A binder for this site on 60S ribosomal protein L38, from flowering plants (Mesangiospermae), has to cover exposed helical leucines while accommodating the charged side chains around them, most of them lysines and arginines.

Target sequence: MPKQIHEIKDFLLTARRKDARSVRIKRTKDAVKFKVRCSRYLYTLCVHDTDKANKLKQSLPPGLNVQEV

Starting nanobody (VHH): QVQLVESGGGSVQPGESLRLSCQASGRGVSLDLMAWYRQAPGKQRELVARIFKSGDADYGDSAWGRFTISRDNTRNTVYLQMTSLNVEDTAVYYCNGELVDLGPPIIFSDYWGRGTQVTVSS

Here is the predicted structure of the unmutated complex.
């Protein structure tokens, strides 16, 4: 089930879940979308600031499968 | 520096309801995420439900459709309303709280209560 996350803090907490499987990152001209797949939900955060998006990517849990599309 | 104290556990019969409470105490604490986990004997601890400061909640597979999580941010308290309880719900229920400081560096703080026993038996 899709869910939107509106805060970077909430996305980081979600990505740290034991059932978080992977993160997909898609860059567009207007934003960077981060999607984390968990057992029940697919959580999406939209980051409009490129510097904040880069810092978020660097802050993702090290054992998580991260794919940039 | 943060203490989580659960209450509301006990023994009930199948089909009955219980409401668990957990209060966070500590100076200046506003937890970003509060959650309930449970661990039955011989099983791994599993997520029951979690709730963000915004009130957005999600649920683990075992709780879906029967349990409701809520929080009172002014009292730093999280609740779990459990309905239609069955024997498989017997477990120790743990309150969990998480705090994120967006730095640099980013710092995660994780807090656990001691747990409260819920027993469902006829």
């Amino acid at each position: 089930m899709p869910k939107q996350i509106h805060e970077i803090k909430d996305f980081l907490l979600t990505a740290r879940r034991k059932d978080a499987r992977s993160v997909r990152i898609k860059r567009t001209k207007d934003a960077v979308k981060f999607k984390v797949r968990c057992s029940r939900y697919l959580y999406t955060l939209c980051v409009h600031d490129t510097d904040k998006a880069n810092k978020l990517k660097q802050s993702l849990p090290p054992g998580l499968n991260v794919q940039e599309v | 520096q943060v203490q989580l104290v659960e209450s509301g556990g006990g023994s009930v019969q199948p089909g009955e309801s219980l409401r668990l409470s957990c209060q966070a105490s500590g100076r200046g604490v506003s937890l970003d995420l509060m959650a309930w986990y449970r661990q039955a004997p011989g099983k791994q601890r599993e997520l029951v439900a979690r709730i963000f400061k915004s009130g957005d909640a999600d649920y683990g597979d075992s709780a879906w459709g029967r349990f409701t999580i809520s929080r009172d941010n002014t009292r730093n308290t999280v609740y779990l309303q459990m309905t239609s309880l069955n024997v498989e719900d017997t477990a120790v229920y743990y309150c969990n709280g998480e705090l994120v400081d967006l730095g640099p560096p980013i710092i995660f703080s994780d807090y656990w209560g001691r747990g409260t026993q819920v027993t469902v038996s006829s």

All structures and outcomes here are computed, and none has been confirmed by experiment. Residues are numbered sequentially along each chain, without an antibody numbering scheme. Each trial mutates the best design so far and is compared with it, and a mutation is carried forward only where stated.

Trial 1 makes V100D in CDR3, where valine rests against target K9 and L13. The modelled interaction gets much weaker. The variant has no reliable pose, so its contacts are unknown, but burying a carboxylate against leucine probably costs more than the nearby lysine can repay.

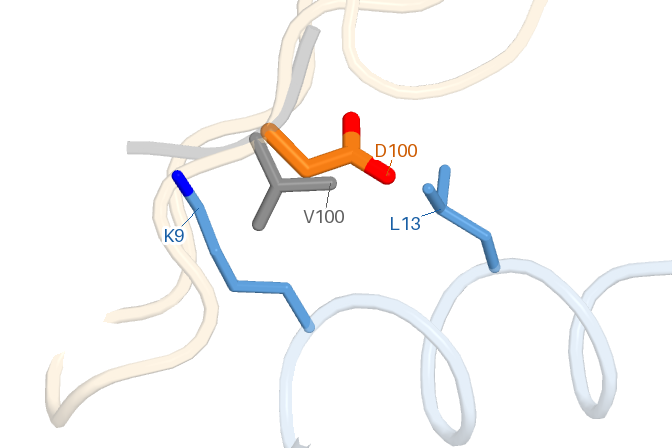
V100D, overlaid on the earlier design's pose, with the old side chain gray, the new one orange and target K9 and L13 blue. Only one of the repeated predictions is pictured each time, with dashes for its possible hydrogen bonds; the discussion ignores those that don't recur across predictions.

In trial 2, F108P replaces a CDR3 ring that lies across target L12, L13 and R16. The variant ranks lower and cannot be placed on the target with confidence. Lost nonpolar surface and proline's constraint on the backbone may both contribute.

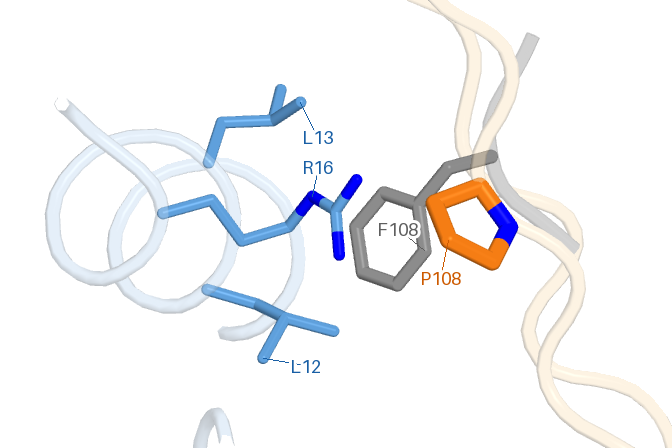
F108P with target L12, L13 and R16.

Trial 3 introduces L33S in CDR1, where leucine contacts target L13. The result is a better predicted binder, and L33S is kept. Serine only grazes L13, while binder D58 gains packing against target Y43. A smaller residue here may let the neighbouring surface settle more closely.

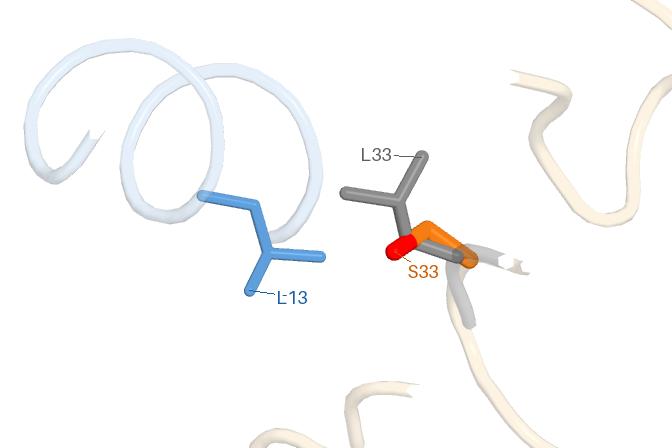
L33S with target L13.

In trial 4, D32P replaces the CDR1 aspartate that forms a salt bridge with target K9. The modelled interaction gets weaker. Proline makes only glancing contact with target D10 and L13, and a backbone hydrogen bond between binder V100 and target K9 also disappears. The charge pair probably helps hold that lysine in place.

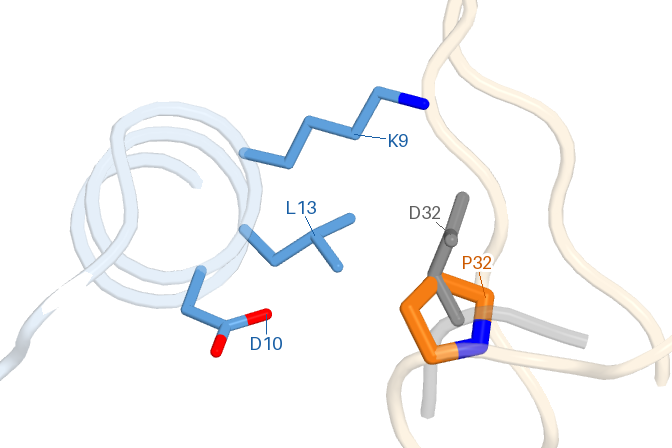
D32P with target K9, D10 and L13.

Trial 5 tests Y59R at a CDR2 tyrosine that brushes target R40 and Y41. It ranks lower. Arginine keeps only the faint R40 contact, binder D56 comes near the like-charged target D10, and binder R50 loses its hydrogen bond to target T14. The penalty may thus be indirect, through a shift of CDR2.

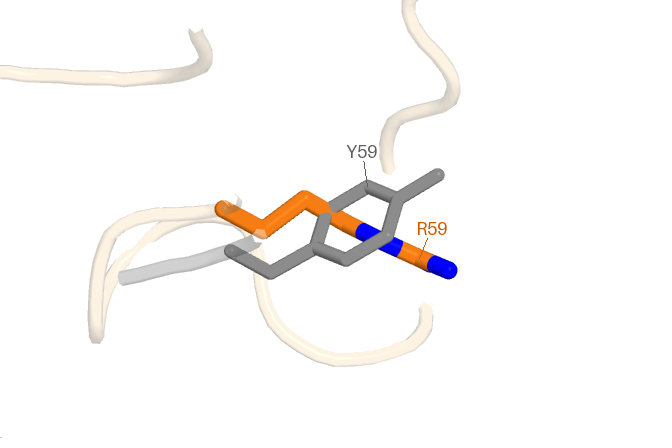
Y59R, with no target residue close enough to be drawn.

Trial 6 makes F52H in CDR2, where phenylalanine lies against target D10 and L13. This is a poorer predicted binder. Histidine retains both contacts and adds a hydrogen bond to D10, but binder R50 loses its bond to target T14 and binder F108 leaves target L13. A polar ring may be a poor neighbour for that leucine, even with a hydrogen bond in return.

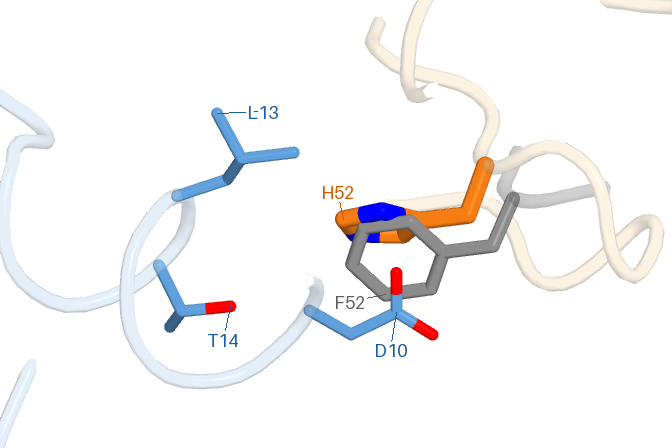
F52H with target D10, L13 and T14.

In trial 7, P105I changes a CDR3 proline that has no consistent target contact. The ranking is essentially unchanged. Isoleucine finds no steady partner either, and although target K55 gains a backbone hydrogen bond with binder G103 and packing with binder I106, these bring no evident benefit.

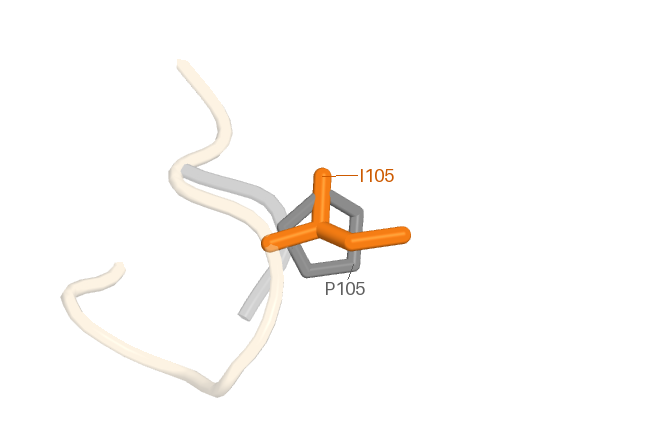
P105I, with no target residue near enough to show.

Trial 8 introduces I106T, at a CDR3 isoleucine that leans on target L12. The modelled interaction stays about the same. Threonine instead forms a hydrogen bond to target S59, and binder L102 reaches target I8, so the gains plausibly offset the lost packing.

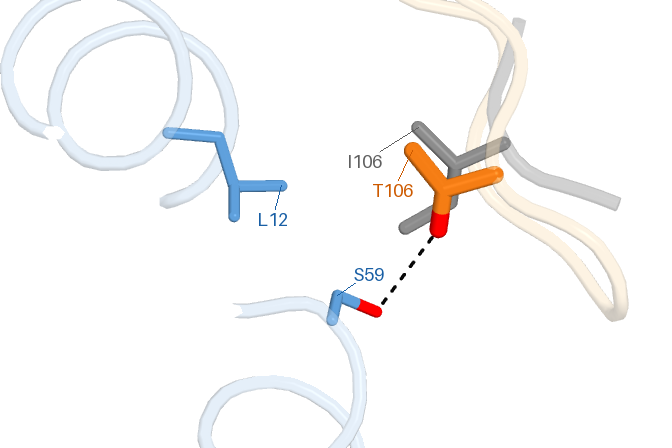
I106T with target L12 and S59.

In trial 9, R50H replaces a CDR2 arginine that hydrogen-bonds to target T14 and sits near target R17. The modelled interaction gets stronger, and R50H joins L33S. Histidine packs against R17, binder S33 meets target L13, and binder framework Y37 contacts target K18 and hydrogen-bonds to its backbone. Relief of charge repulsion probably allows this fit, outweighing the lost T14 bond and the lost packing of binder D58 on target Y43 and binder F108 on target L13.

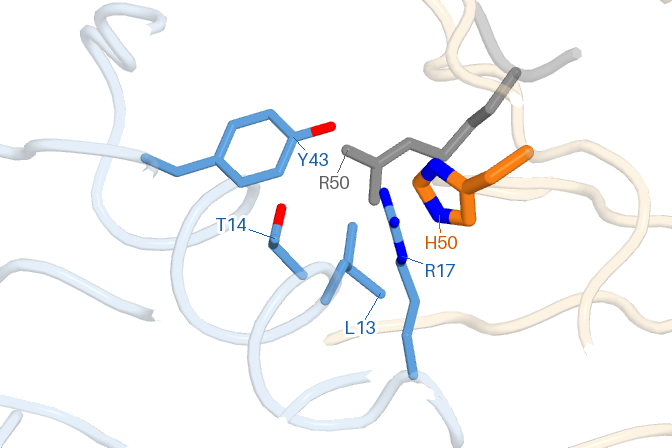
R50H with target L13, T14, R17 and Y43.

Trial 10 tests E98R in CDR3, where glutamate touches target L13 and forms a salt bridge with target R16. The variant ranks lower. Arginine keeps the L13 contact without the bridge, while binder S33 parts from target L13 and binder Y37 loses both interactions with target K18. A positive charge probably pushes this basic stretch away.

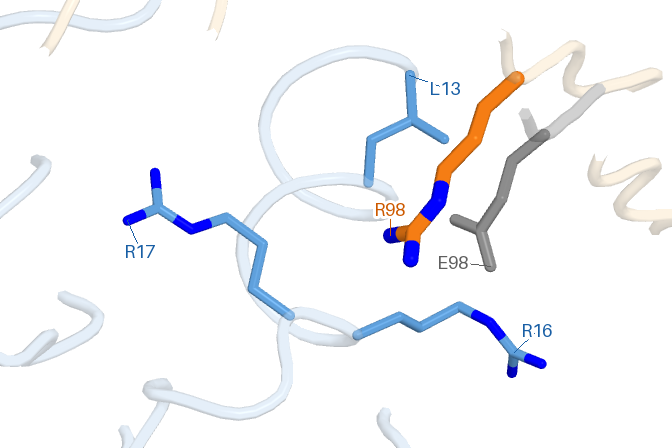
E98R with target L13, R16 and R17.

Trial 11 makes E98D, shortening the same glutamate beside target L13 and R16. Predicted binding is comparable. Aspartate still touches L13 but lacks the salt bridge. Binder D32 gains contact with L13, and binder D58 pairs with target K3 and packs against target Y43. Either these compensate, or the sign of the charge matters more than the bridge itself.

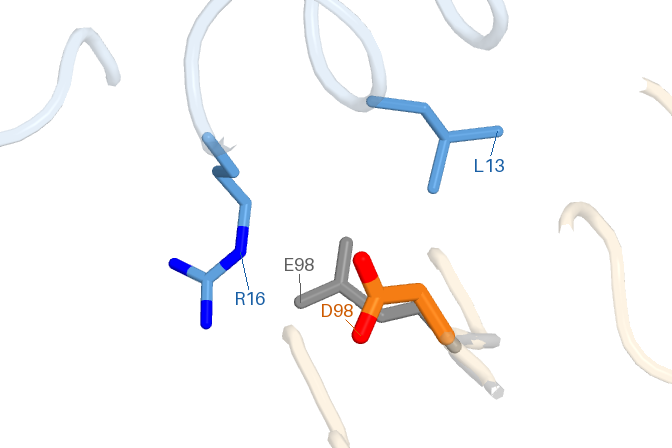
E98D with target L13 and R16.

In trial 12, S33Q lengthens the CDR1 serine that now rests on target L13. The result is a poorer predicted binder. Glutamine touches the same leucine, so the contacts do not explain the drop, though the earlier result with leucine also suggests that this position prefers a small residue.

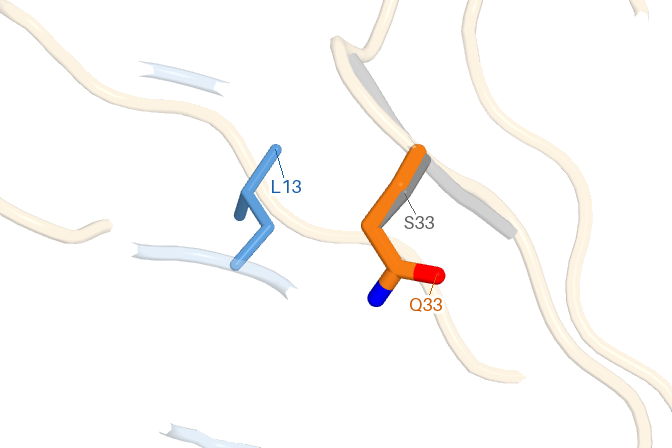
S33Q with target L13.

Trial 13 introduces I106L at the CDR3 contact with target L12. The modelled interaction gets weaker. Leucine only skims target L12 and S59, and binder S33 loses target L13, although binder D58 gains a salt bridge with target K3 and packing on target Y43. Since threonine is tolerated here, branching at the β-carbon may matter more than hydrophobicity alone.

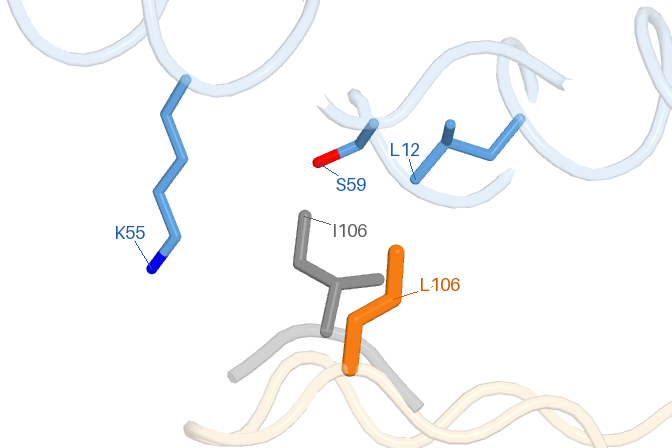
I106L with target L12, K55 and S59.

Trial 14 tests F52L in CDR2, where the ring contacts target D10 in the best design so far. The variant ranks far higher, and F52L is carried forward. Leucine contacts both target D10 and L13, binder D32 gains packing on L13, and binder I106 reaches target S59, while a backbone hydrogen bond between binder A57 and target K3 is lost. An aliphatic side chain probably fits this helix better than either ring, though the contacts alone hardly explain so large a gain.

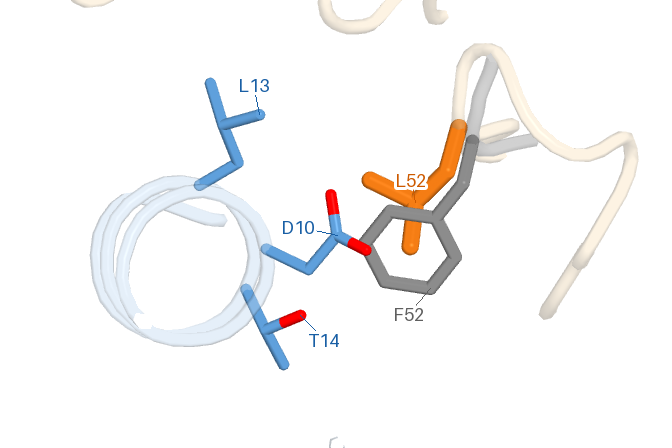
F52L with target D10, L13 and T14.

In trial 15, P105T changes the CDR3 proline, which still lacks a steady partner. The ranking holds about level. Threonine lightly touches target K55, which also gains a backbone hydrogen bond with binder P104. Contacts with this lysine again seem to add little.

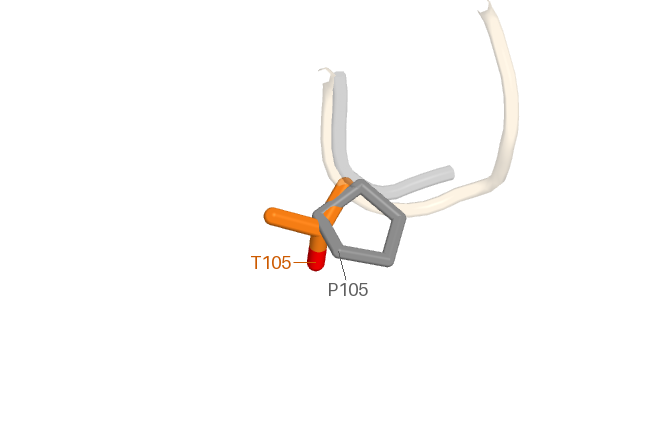
P105T, with no target residue close enough to be drawn.

Trial 16 makes V29I at a CDR1 valine with no persistent target contact. The modelled interaction is much the same. Isoleucine makes none either, so its extra carbon probably lies outside the interface.

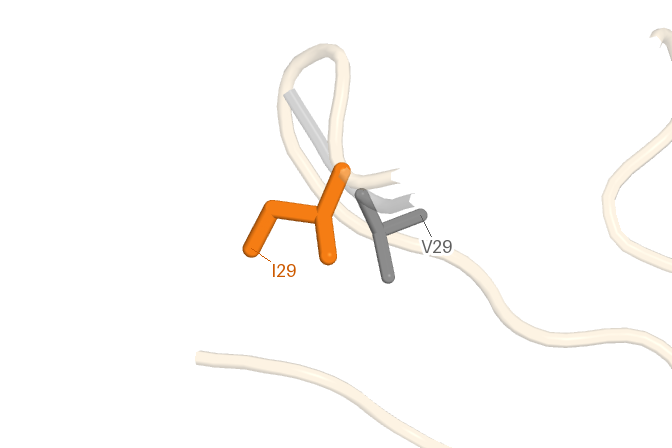
V29I, with no target residue near enough to show.

Trial 17 introduces L31F at another CDR1 position without a stable contact. The variant is a similar predicted binder. Phenylalanine also finds no lasting partner, which likely explains why the added bulk has little effect.

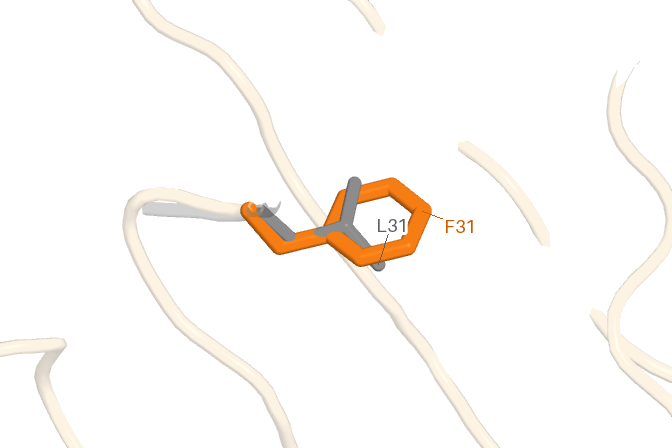
L31F, with no target residue close enough to appear.

The best design overall is L33S/R50H/F52L, a far better predicted binder than the starting nanobody, with a confidently modelled interface.

Its sequence: QVQLVESGGGSVQPGESLRLSCQASGRGVSLDSMAWYRQAPGKQRELVAHILKSGDADYGDSAWGRFTISRDNTRNTVYLQMTSLNVEDTAVYYCNGELVDLGPPIIFSDYWGRGTQVTVSS

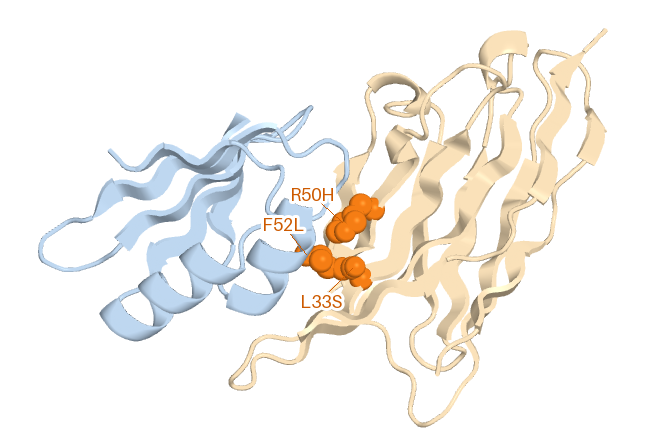
The whole final complex, with the target pale blue, the binder pale orange and the side chains of L33S/R50H/F52L as orange spheres.

The predictions favor a binder that fits closely around target L13, using binder D32, S33, L52, E98 and V100. Position 33 does best small, position 52 aliphatic and position 100 nonpolar. Binder L102 extends this surface to target K9, and binder I106 and F108 cover target L12, with a β-branched residue apparently preferred at 106 and the ring worth retaining at 108.

Around this patch, the favored design pairs acids with the target's bases: binder D32 with target K9, binder E98 with target R16 (aspartate serves about as well without the bridge), and binder D58 with target R17 and R40. Histidine at binder position 50 suits target R17 better than arginine does. Binder framework residues Y37, L47 and W64 meet target K18, D19 and R40, respectively, although neither they nor D58 are tested by mutation.

The predictions disfavor arginine at binder positions 50, 59 and 98, aspartate at 100, histidine at 52, bulk at 33, leucine at 106 and proline at 32 or 108. The substitutions tried at 29, 31 and 105, which have little or no contact with the target, make no appreciable difference.